Scientist: The target is BglG, a transcription antiterminator from Paenibacillus. Its site spans several helices and an exposed loop, and we start with a 66-residue minibinder.

Target sequence: MSESNPFMIQRVISNNAVLVSLENSNKEIVLMGKGLGFGAKTGMTLLPSDPRIEKKFRIDGEESRNQFKALAEQVDPKVLDVSQEIISLITTEFNSELNEQIFIALPSHIQFALYRLENQIDIANPFIYEIQALHSKEFALAQKAADLIEKKFNIDIPETEVGFLAMHIQSAVCHISVGNIVKWTHVIQDAVALIEEERGFKIPRSSLDYIRLITHLRFAIERLTDGQKSPNPFVSQLRDLKEEYALGLKIGKLLEERLGVSVSDDEIGYVVMHLYRLFQHYGKKG

Starting binder: MKDYLLARKGDFEVLLDSNFKVNLTKDGKVIASIDVEEYFNGTFDESTPKPIREFYEKIRRDYGQR

The predicted pose of the binder on its target:
Amino acid sequence: MSESNPFMIQRVISNNAVLVSLENSNKEIVLMGKGLGFGAKTGMTLLPSDPRIEKKFRIDGEESRNQFKALAEQVDPKVLDVSQEIISLITTEFNSELNEQIFIALPSHIQFALYRLENQIDIANPFIYEIQALHSKEFALAQKAADLIEKKFNIDIPETEVGFLAMHIQSAVCHISVGNIVKWTHVIQDAVALIEEERGFKIPRSSLDYIRLITHLRFAIERLTDGQKSPNPFVSQLRDLKEEYALGLKIGKLLEERLGVSVSDDEIGYVVMHLYRLFQHYGKKG
Amino acid sequence: MKDYLLARKGDFEVLLDSNFKVNLTKDGKVIASIDVEEYFNGTFDESTPKPIREFYEKIRRDYGQR
Repeated sequence: MSESNPFMIQRVISNNAVLVSLENSNKEIVLMGKGLGFGAKTGMTLLPSDPRIEKKFRIDGEESRNQFKALAEQVDPKVLDVSQEIISLITTEFNSELNEQIFIALPSHIQFALYRLENQIDIANPFIYEIQALHSKEFALAQKAADLIEKKFNIDIPETEVGFLAMHIQSAVCHISVGNIVKWTHVIQDAVALIEEERGFKIPRSSLDYIRLITHLRFAIERLTDGQKSPNPFVSQLRDLKEEYALGLKIGKLLEERLGVSVSDDEIGYVVMHLYRLFQHYGKKG
Repeated sequence: MKDYLLARKGDFEVLLDSNFKVNLTKDGKVIASIDVEEYFNGTFDESTPKPIREFYEKIRRDYGQR
């Protein structure tokens, strides 16, 4: 039975979160739990058995720890508090280990968003439909996060900003940087634009055809970046769909060039299958 | 390829381009640029181009005073 080395509080992050270290250790841990930071001060100790401790997060990497410490000195304490409440929500909902970047990126993003809203900067989110369609669980949690922010700061959070919060939630859960999520979504929209330009039609963004297309492209990107194989027994037959196949090759090249991945004939075949269905609904140019 | 609008105020626009750069423009002219990763991580510091920092940094102190 470990009576265990006590944690020493290095910084109180919020009423519900403290940064601690183990005795004689360079390792720092964020402890989260209701009331854990209330009345706490730097230099106080906590027992590992403290019943208020609900979650422990090790911030791995020296650079990330230094960035978090600097952030905590410069960011509004109310932003830090609401950020930890949101992180606790994410942890509870997904019951998984989060990407540690959330401890840096989320408070920075929230403070940034509050500045934009206070100064009447018009916020656009060109990816909102993709986020809602592809990441509905993250989007629903982002709405709860927005509610927490609205209560804390007495401000309205527009749906465009809920979409950006959802990207941060997705980043934390899937261990993919927000920048890469934005890059993937940008490339998906460019692939859609290529289809629309080549065929001379517009796909309504709220349509089932759009949702099916972007869902397929997103899964294709995931398979390609994970190195997953995706055998397609019909690929030789799909080459006979001349127009669809030619466009599928262009989309494959777009994915290769923009994402630094390799696209197999099998994966091009799946793209062609989706293009075939899409063209049946909308037809050819002219 | 198209630039995507992320934010706008007056003559200033914040645009994501096809090279994954986030560009601050004034009257359509790019006056500063930042990588999309740095923009969304929100880690603006002295290495961040000054026009971007100035466009976004004003409000921190106001919320910290409440």

Colleague: All structures and binding effects here are computed, not measured. Residues we name up to 66 are the binder's; higher numbers are the target's.

Scientist: With that binder as the template, what does Ser18Leu/Val36Tyr/Glu54Ile do?

Colleague: Predicted affinity decreases sharply. Val36, on the first helix, rests against target Val182 and Lys183, and Ser18's backbone hydrogen-bonds to Arg258; Glu54 has no lasting contact. The variant cannot be placed reliably, but tyrosine may be too bulky.

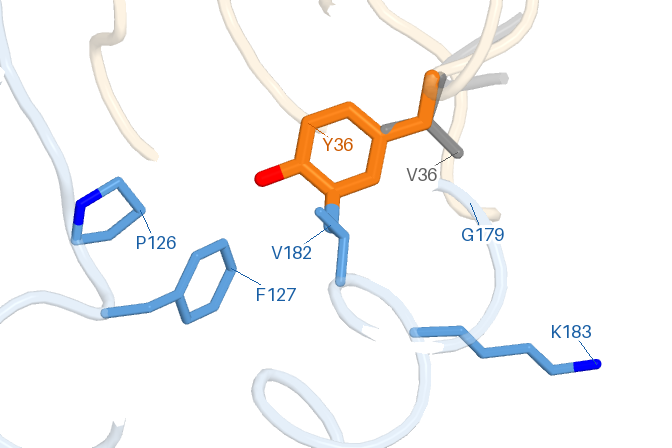
Val36Tyr, old side chain gray and new orange, with target Gly179, Val182 and Lys183 in blue. Each close-up shows one of several predicted models, with close polar atoms joined by dashes; some don't hold up in repeat predictions, and the text doesn't count them.

Scientist: And Leu6His/Glu37Asp/Tyr56His?

Colleague: It is a poorer predicted binder, with an uncertain pose. In the template, Leu6 pairs its strand backbone with target Ala124 and touches Pro126, Glu37 hydrogen-bonds to Ser177, and Tyr56 covers Phe112, Tyr115 and Arg116. The histidines may be too polar for those surfaces.

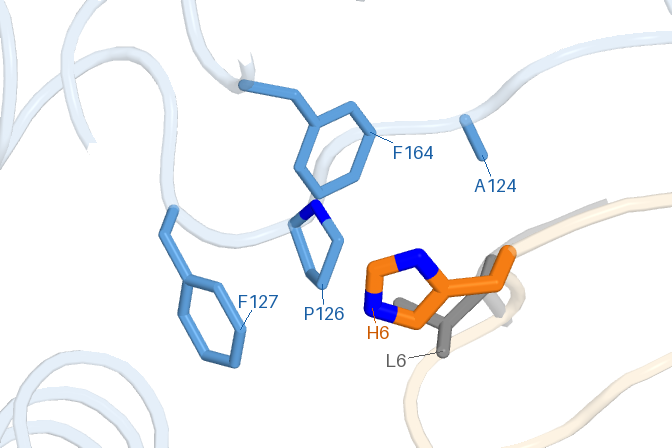
Leu6His, overlaid on the earlier pose, near target Ala124 and Pro126.

Scientist: What about Tyr4Phe/Ala7Gly/Glu54Asp?

Colleague: Computed binding goes down, and no dependable pose emerges. Phenylalanine lacks the hydroxyl of Tyr4, which hydrogen-bonds to target Gln189 and Asp190. Glycine could also loosen the first strand, and aspartate the second helix.

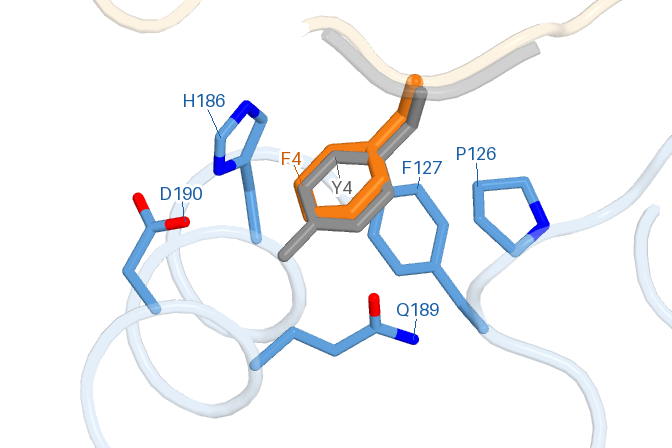
Tyr4Phe beside target His186, Gln189 and Asp190.

Scientist: How does Val36Gln/Asn41Asp/Pro49Leu fare?

Colleague: It is predicted to boost binding and becomes the template. Gln36 keeps the Val182 contact and hydrogen-bonds to the target's Gly179 backbone. Asn41 only grazed Ala105 and Ser108, whereas Asp41 bonds to the backbone of Val178 and Gly179. Leu49 newly brushes Ala70, Gln74 and Ser108. The pose also shifts, moving Phe44 off Phe112, so no single edit earns the credit.

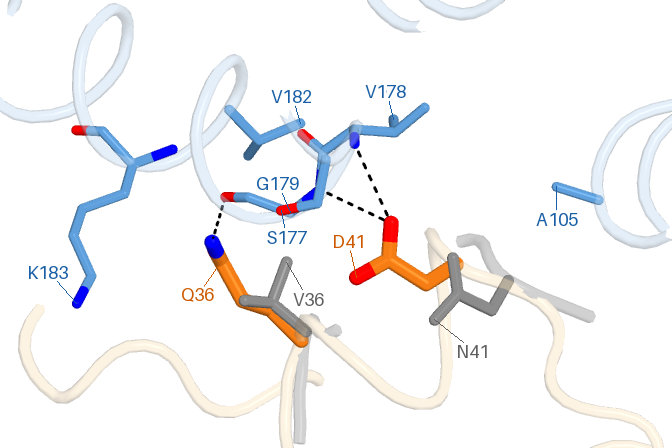
Val36Gln/Asn41Asp near target Val178, Gly179 and Val182.

Scientist: What follows from Leu6Glu/Arg8Val?

Colleague: The predicted effect is strongly negative. Both positions pair backbone to backbone with the target loop, at Ala124 and Asp122. The new pose is unresolved, though a charge against nonpolar Pro126 is plausibly costly.

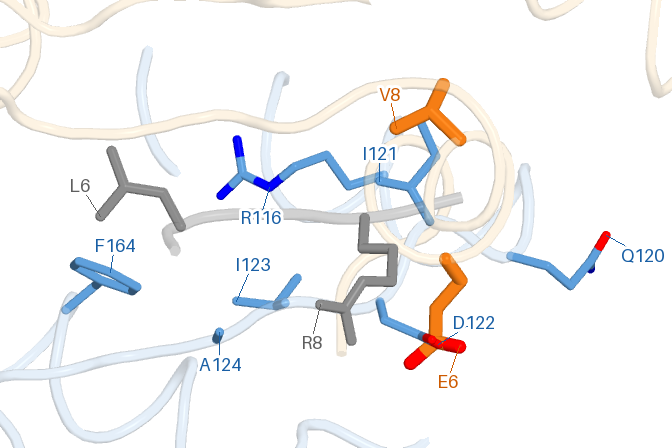
Leu6Glu/Arg8Val, overlaid on the earlier pose, along target Asp122 to Ala124.

Scientist: And Gln36Trp/Phe44Leu?

Colleague: That is a much poorer predicted binder, without a trustworthy pose. Tryptophan replaces the glutamine bonded to target Gly179, and leucine may underfill Phe44's niche among Leu71, Val75 and Ile104.

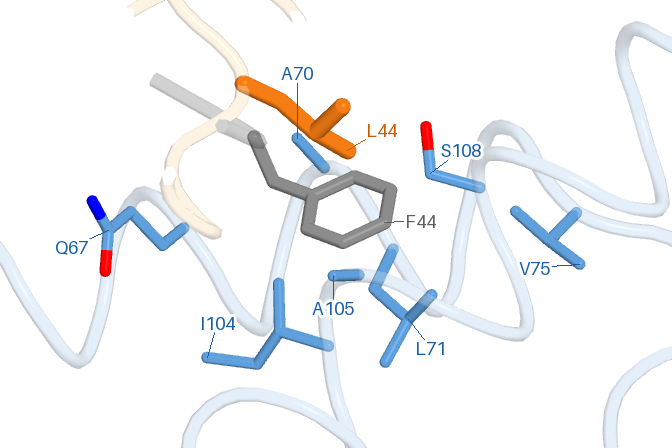
Phe44Leu, overlaid on the earlier pose, near target Leu71, Val75 and Ile104.

Scientist: What happens with Lys2Thr/Phe40Tyr/Tyr56Val?

Colleague: Computed binding goes down steeply, leaving the placement unclear. Lys2 merely skims target His186, but Phe40 sits against Phe164, Val178 and Val182, where a hydroxyl could be unwelcome. Valine probably cannot replace Tyr56's packing or its hydrogen bond to Arg116.

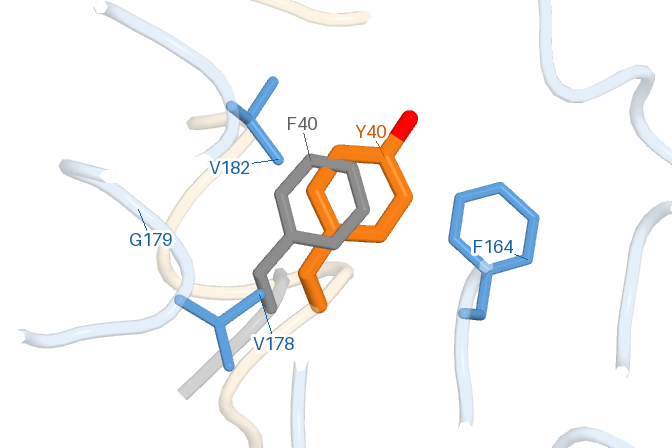
Phe40Tyr with target Phe164, Val178 and Val182.

Scientist: How about Leu6Phe/Phe44Trp/Leu49Ile?

Colleague: Predicted affinity decreases. Phe6 keeps the strand pairing and adds target Phe127 and Phe164. Trp44 reaches Gln74 and Phe112 but leaves Gln67, Leu71 and Ile104, while position 49 stays peripheral. Larger rings need not fit better.

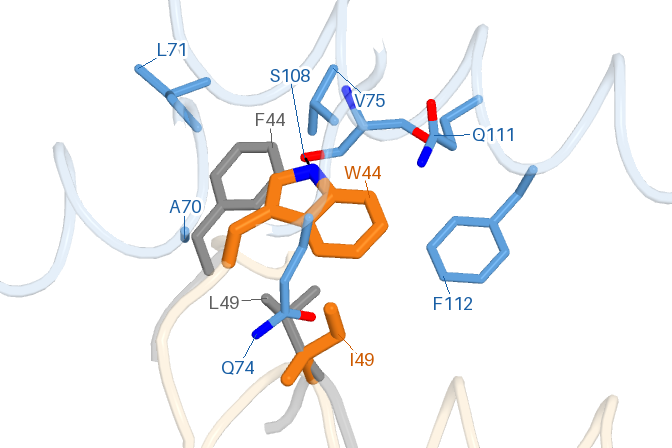
Phe44Trp/Leu49Ile near target Gln74, Ser108 and Phe112.

Scientist: What does the round with Thr43Asn/Asp45Ser show?

Colleague: The predicted effect is positive, making this the template. Both old loop residues graze target Gln67; Asn43 still does, while Ser45 does not. Elsewhere, hydrogen bonds to Gln101 and Gln120 appear and one to Asn119 disappears. The contacts offer no clear explanation.

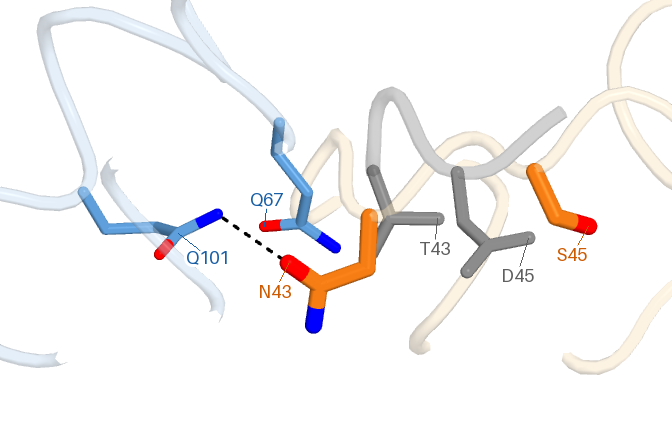
Thr43Asn/Asp45Ser with target Gln67 and Gln101.

Scientist: And Val14Ile/Ser33Thr/Pro51Lys?

Colleague: Predicted affinity increases, and the template takes all three. None holds a target contact before or after, and the recent bonds to Gln101 and Gln120 vanish. Perhaps the fold benefits, since threonine suits strands and lysine suits helices.

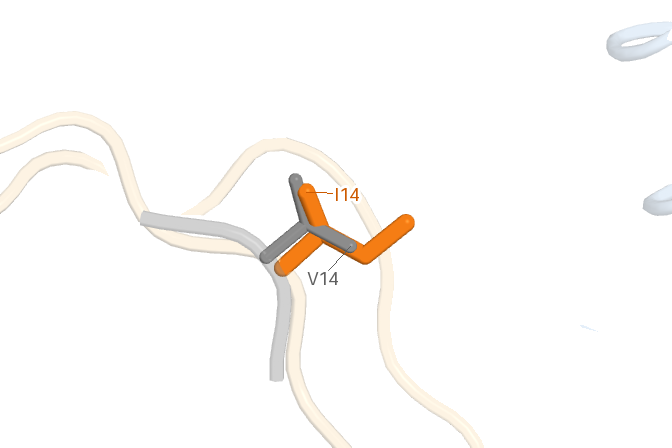
Val14Ile, with no target residue close enough to draw.

Scientist: What comes of Tyr4His/Leu6Ile/Glu37Asn?

Colleague: Computed binding is about level, so the template stays. His4 retains target Pro126 and His186, bonding to Gln189 instead of Asp190. Ile6 preserves the strand pairing and adds Phe164. Asn37 bonds to Asn180, where Glu37 only brushed Gly179.

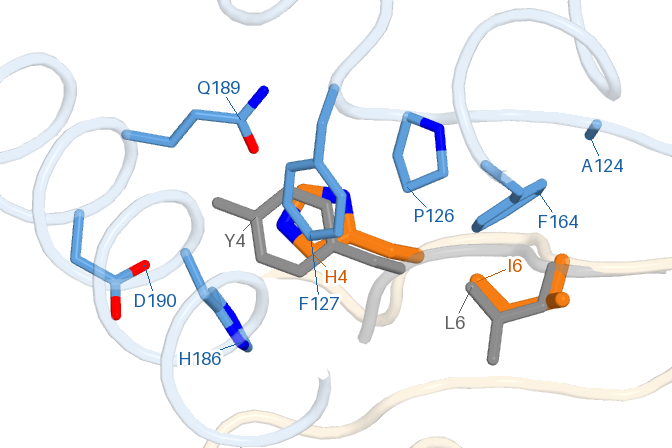
Tyr4His/Leu6Ile near target Pro126, Phe164 and Gln189.

Scientist: And Leu6Arg/Leu49Ile/Arg53Met?

Colleague: It is predicted to diminish binding greatly. Arg6 still pairs with target Ala124, but loses Pro126 and approaches Arg116, suggesting charge repulsion. Ile49 gives up the Phe112 contact that Leu49 now makes, and Met53 gains only a glancing touch there.

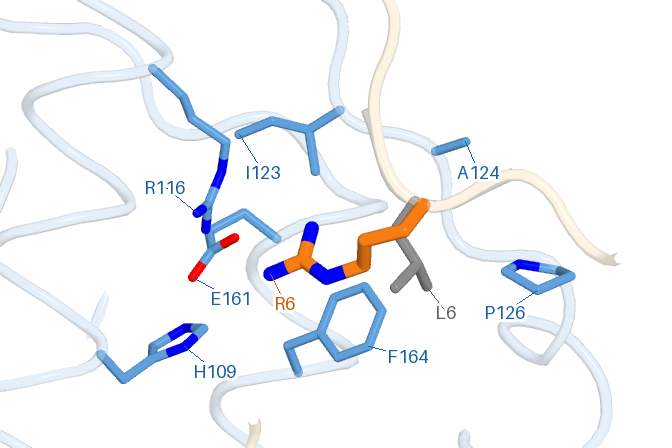
Leu6Arg with target Arg116, Ala124 and Phe164.

Scientist: How does Tyr4Lys/Gln36Val compare?

Colleague: Predicted affinity is essentially unchanged, and neither edit is kept. Lys4 contacts the target much as His4 did. Val36 trades the Gly179 bond for packing against Lys183, which also forms a salt bridge with binder Glu37, possibly compensating.

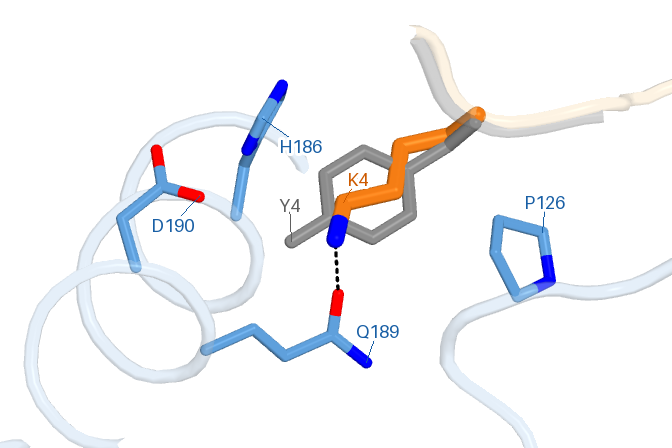
Tyr4Lys beside target Pro126, His186 and Gln189.

Scientist: What about Gln36Val/Asp41Asn?

Colleague: The predicted effect is roughly neutral, and the template stands. Val36 makes the same trade, while Asn41 keeps the bonds to target Val178 and Gly179. Since this undoes two earlier edits, their companion Pro49Leu may have mattered, though it is never tested alone.

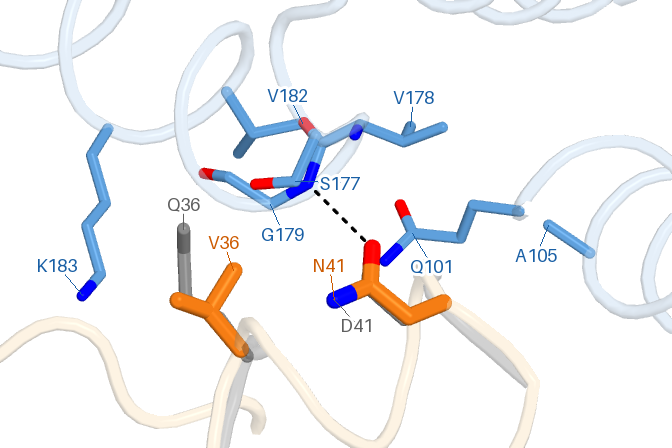
Gln36Val/Asp41Asn near target Val178, Gly179 and Lys183.

Scientist: Which design is best overall?

Colleague: The one carrying Val14Ile/Ser33Thr/Val36Gln/Asn41Asp/Thr43Asn/Asp45Ser/Pro49Leu/Pro51Lys, a far better predicted binder than the start, with a confidently modelled interface.

Its sequence: MKDYLLARKGDFEILLDSNFKVNLTKDGKVIATIDQEEYFDGNFSESTLKKIREFYEKIRRDYGQR

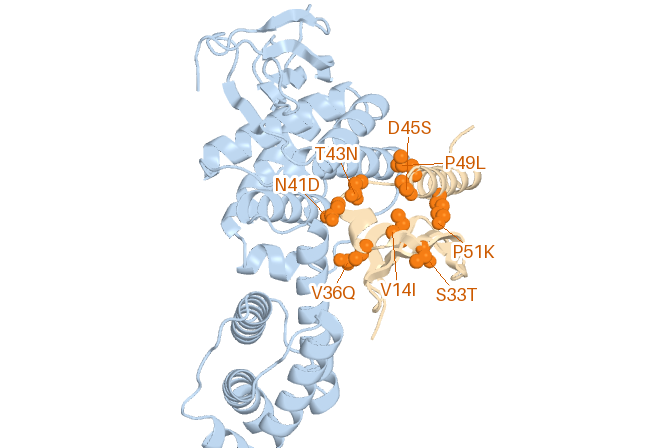
The final complex, target pale blue and binder pale orange, with changed side chains as orange spheres.

Scientist: So what does this target want?

Colleague: The predictions favor a strand paired with target Asp122 and Ala124, with leucine or isoleucine at binder position 6 and a side chain at 4 that both packs and hydrogen-bonds. Nonpolar contacts carry much of the rest: Phe20 on target His186 and Val187, Phe40 on Phe164, Val178 and Val182, and Phe44, Leu49, Ile52 and Tyr56 around Phe112. Aspartate or asparagine suits 41, and glutamine or valine suits 36.

They disfavor charged or aromatic residues at 6, large rings at 36, isoleucine at 49, and the tested replacements of Phe40, Phe44 and Tyr56. Every round combines edits, so each of these preferences is an inference.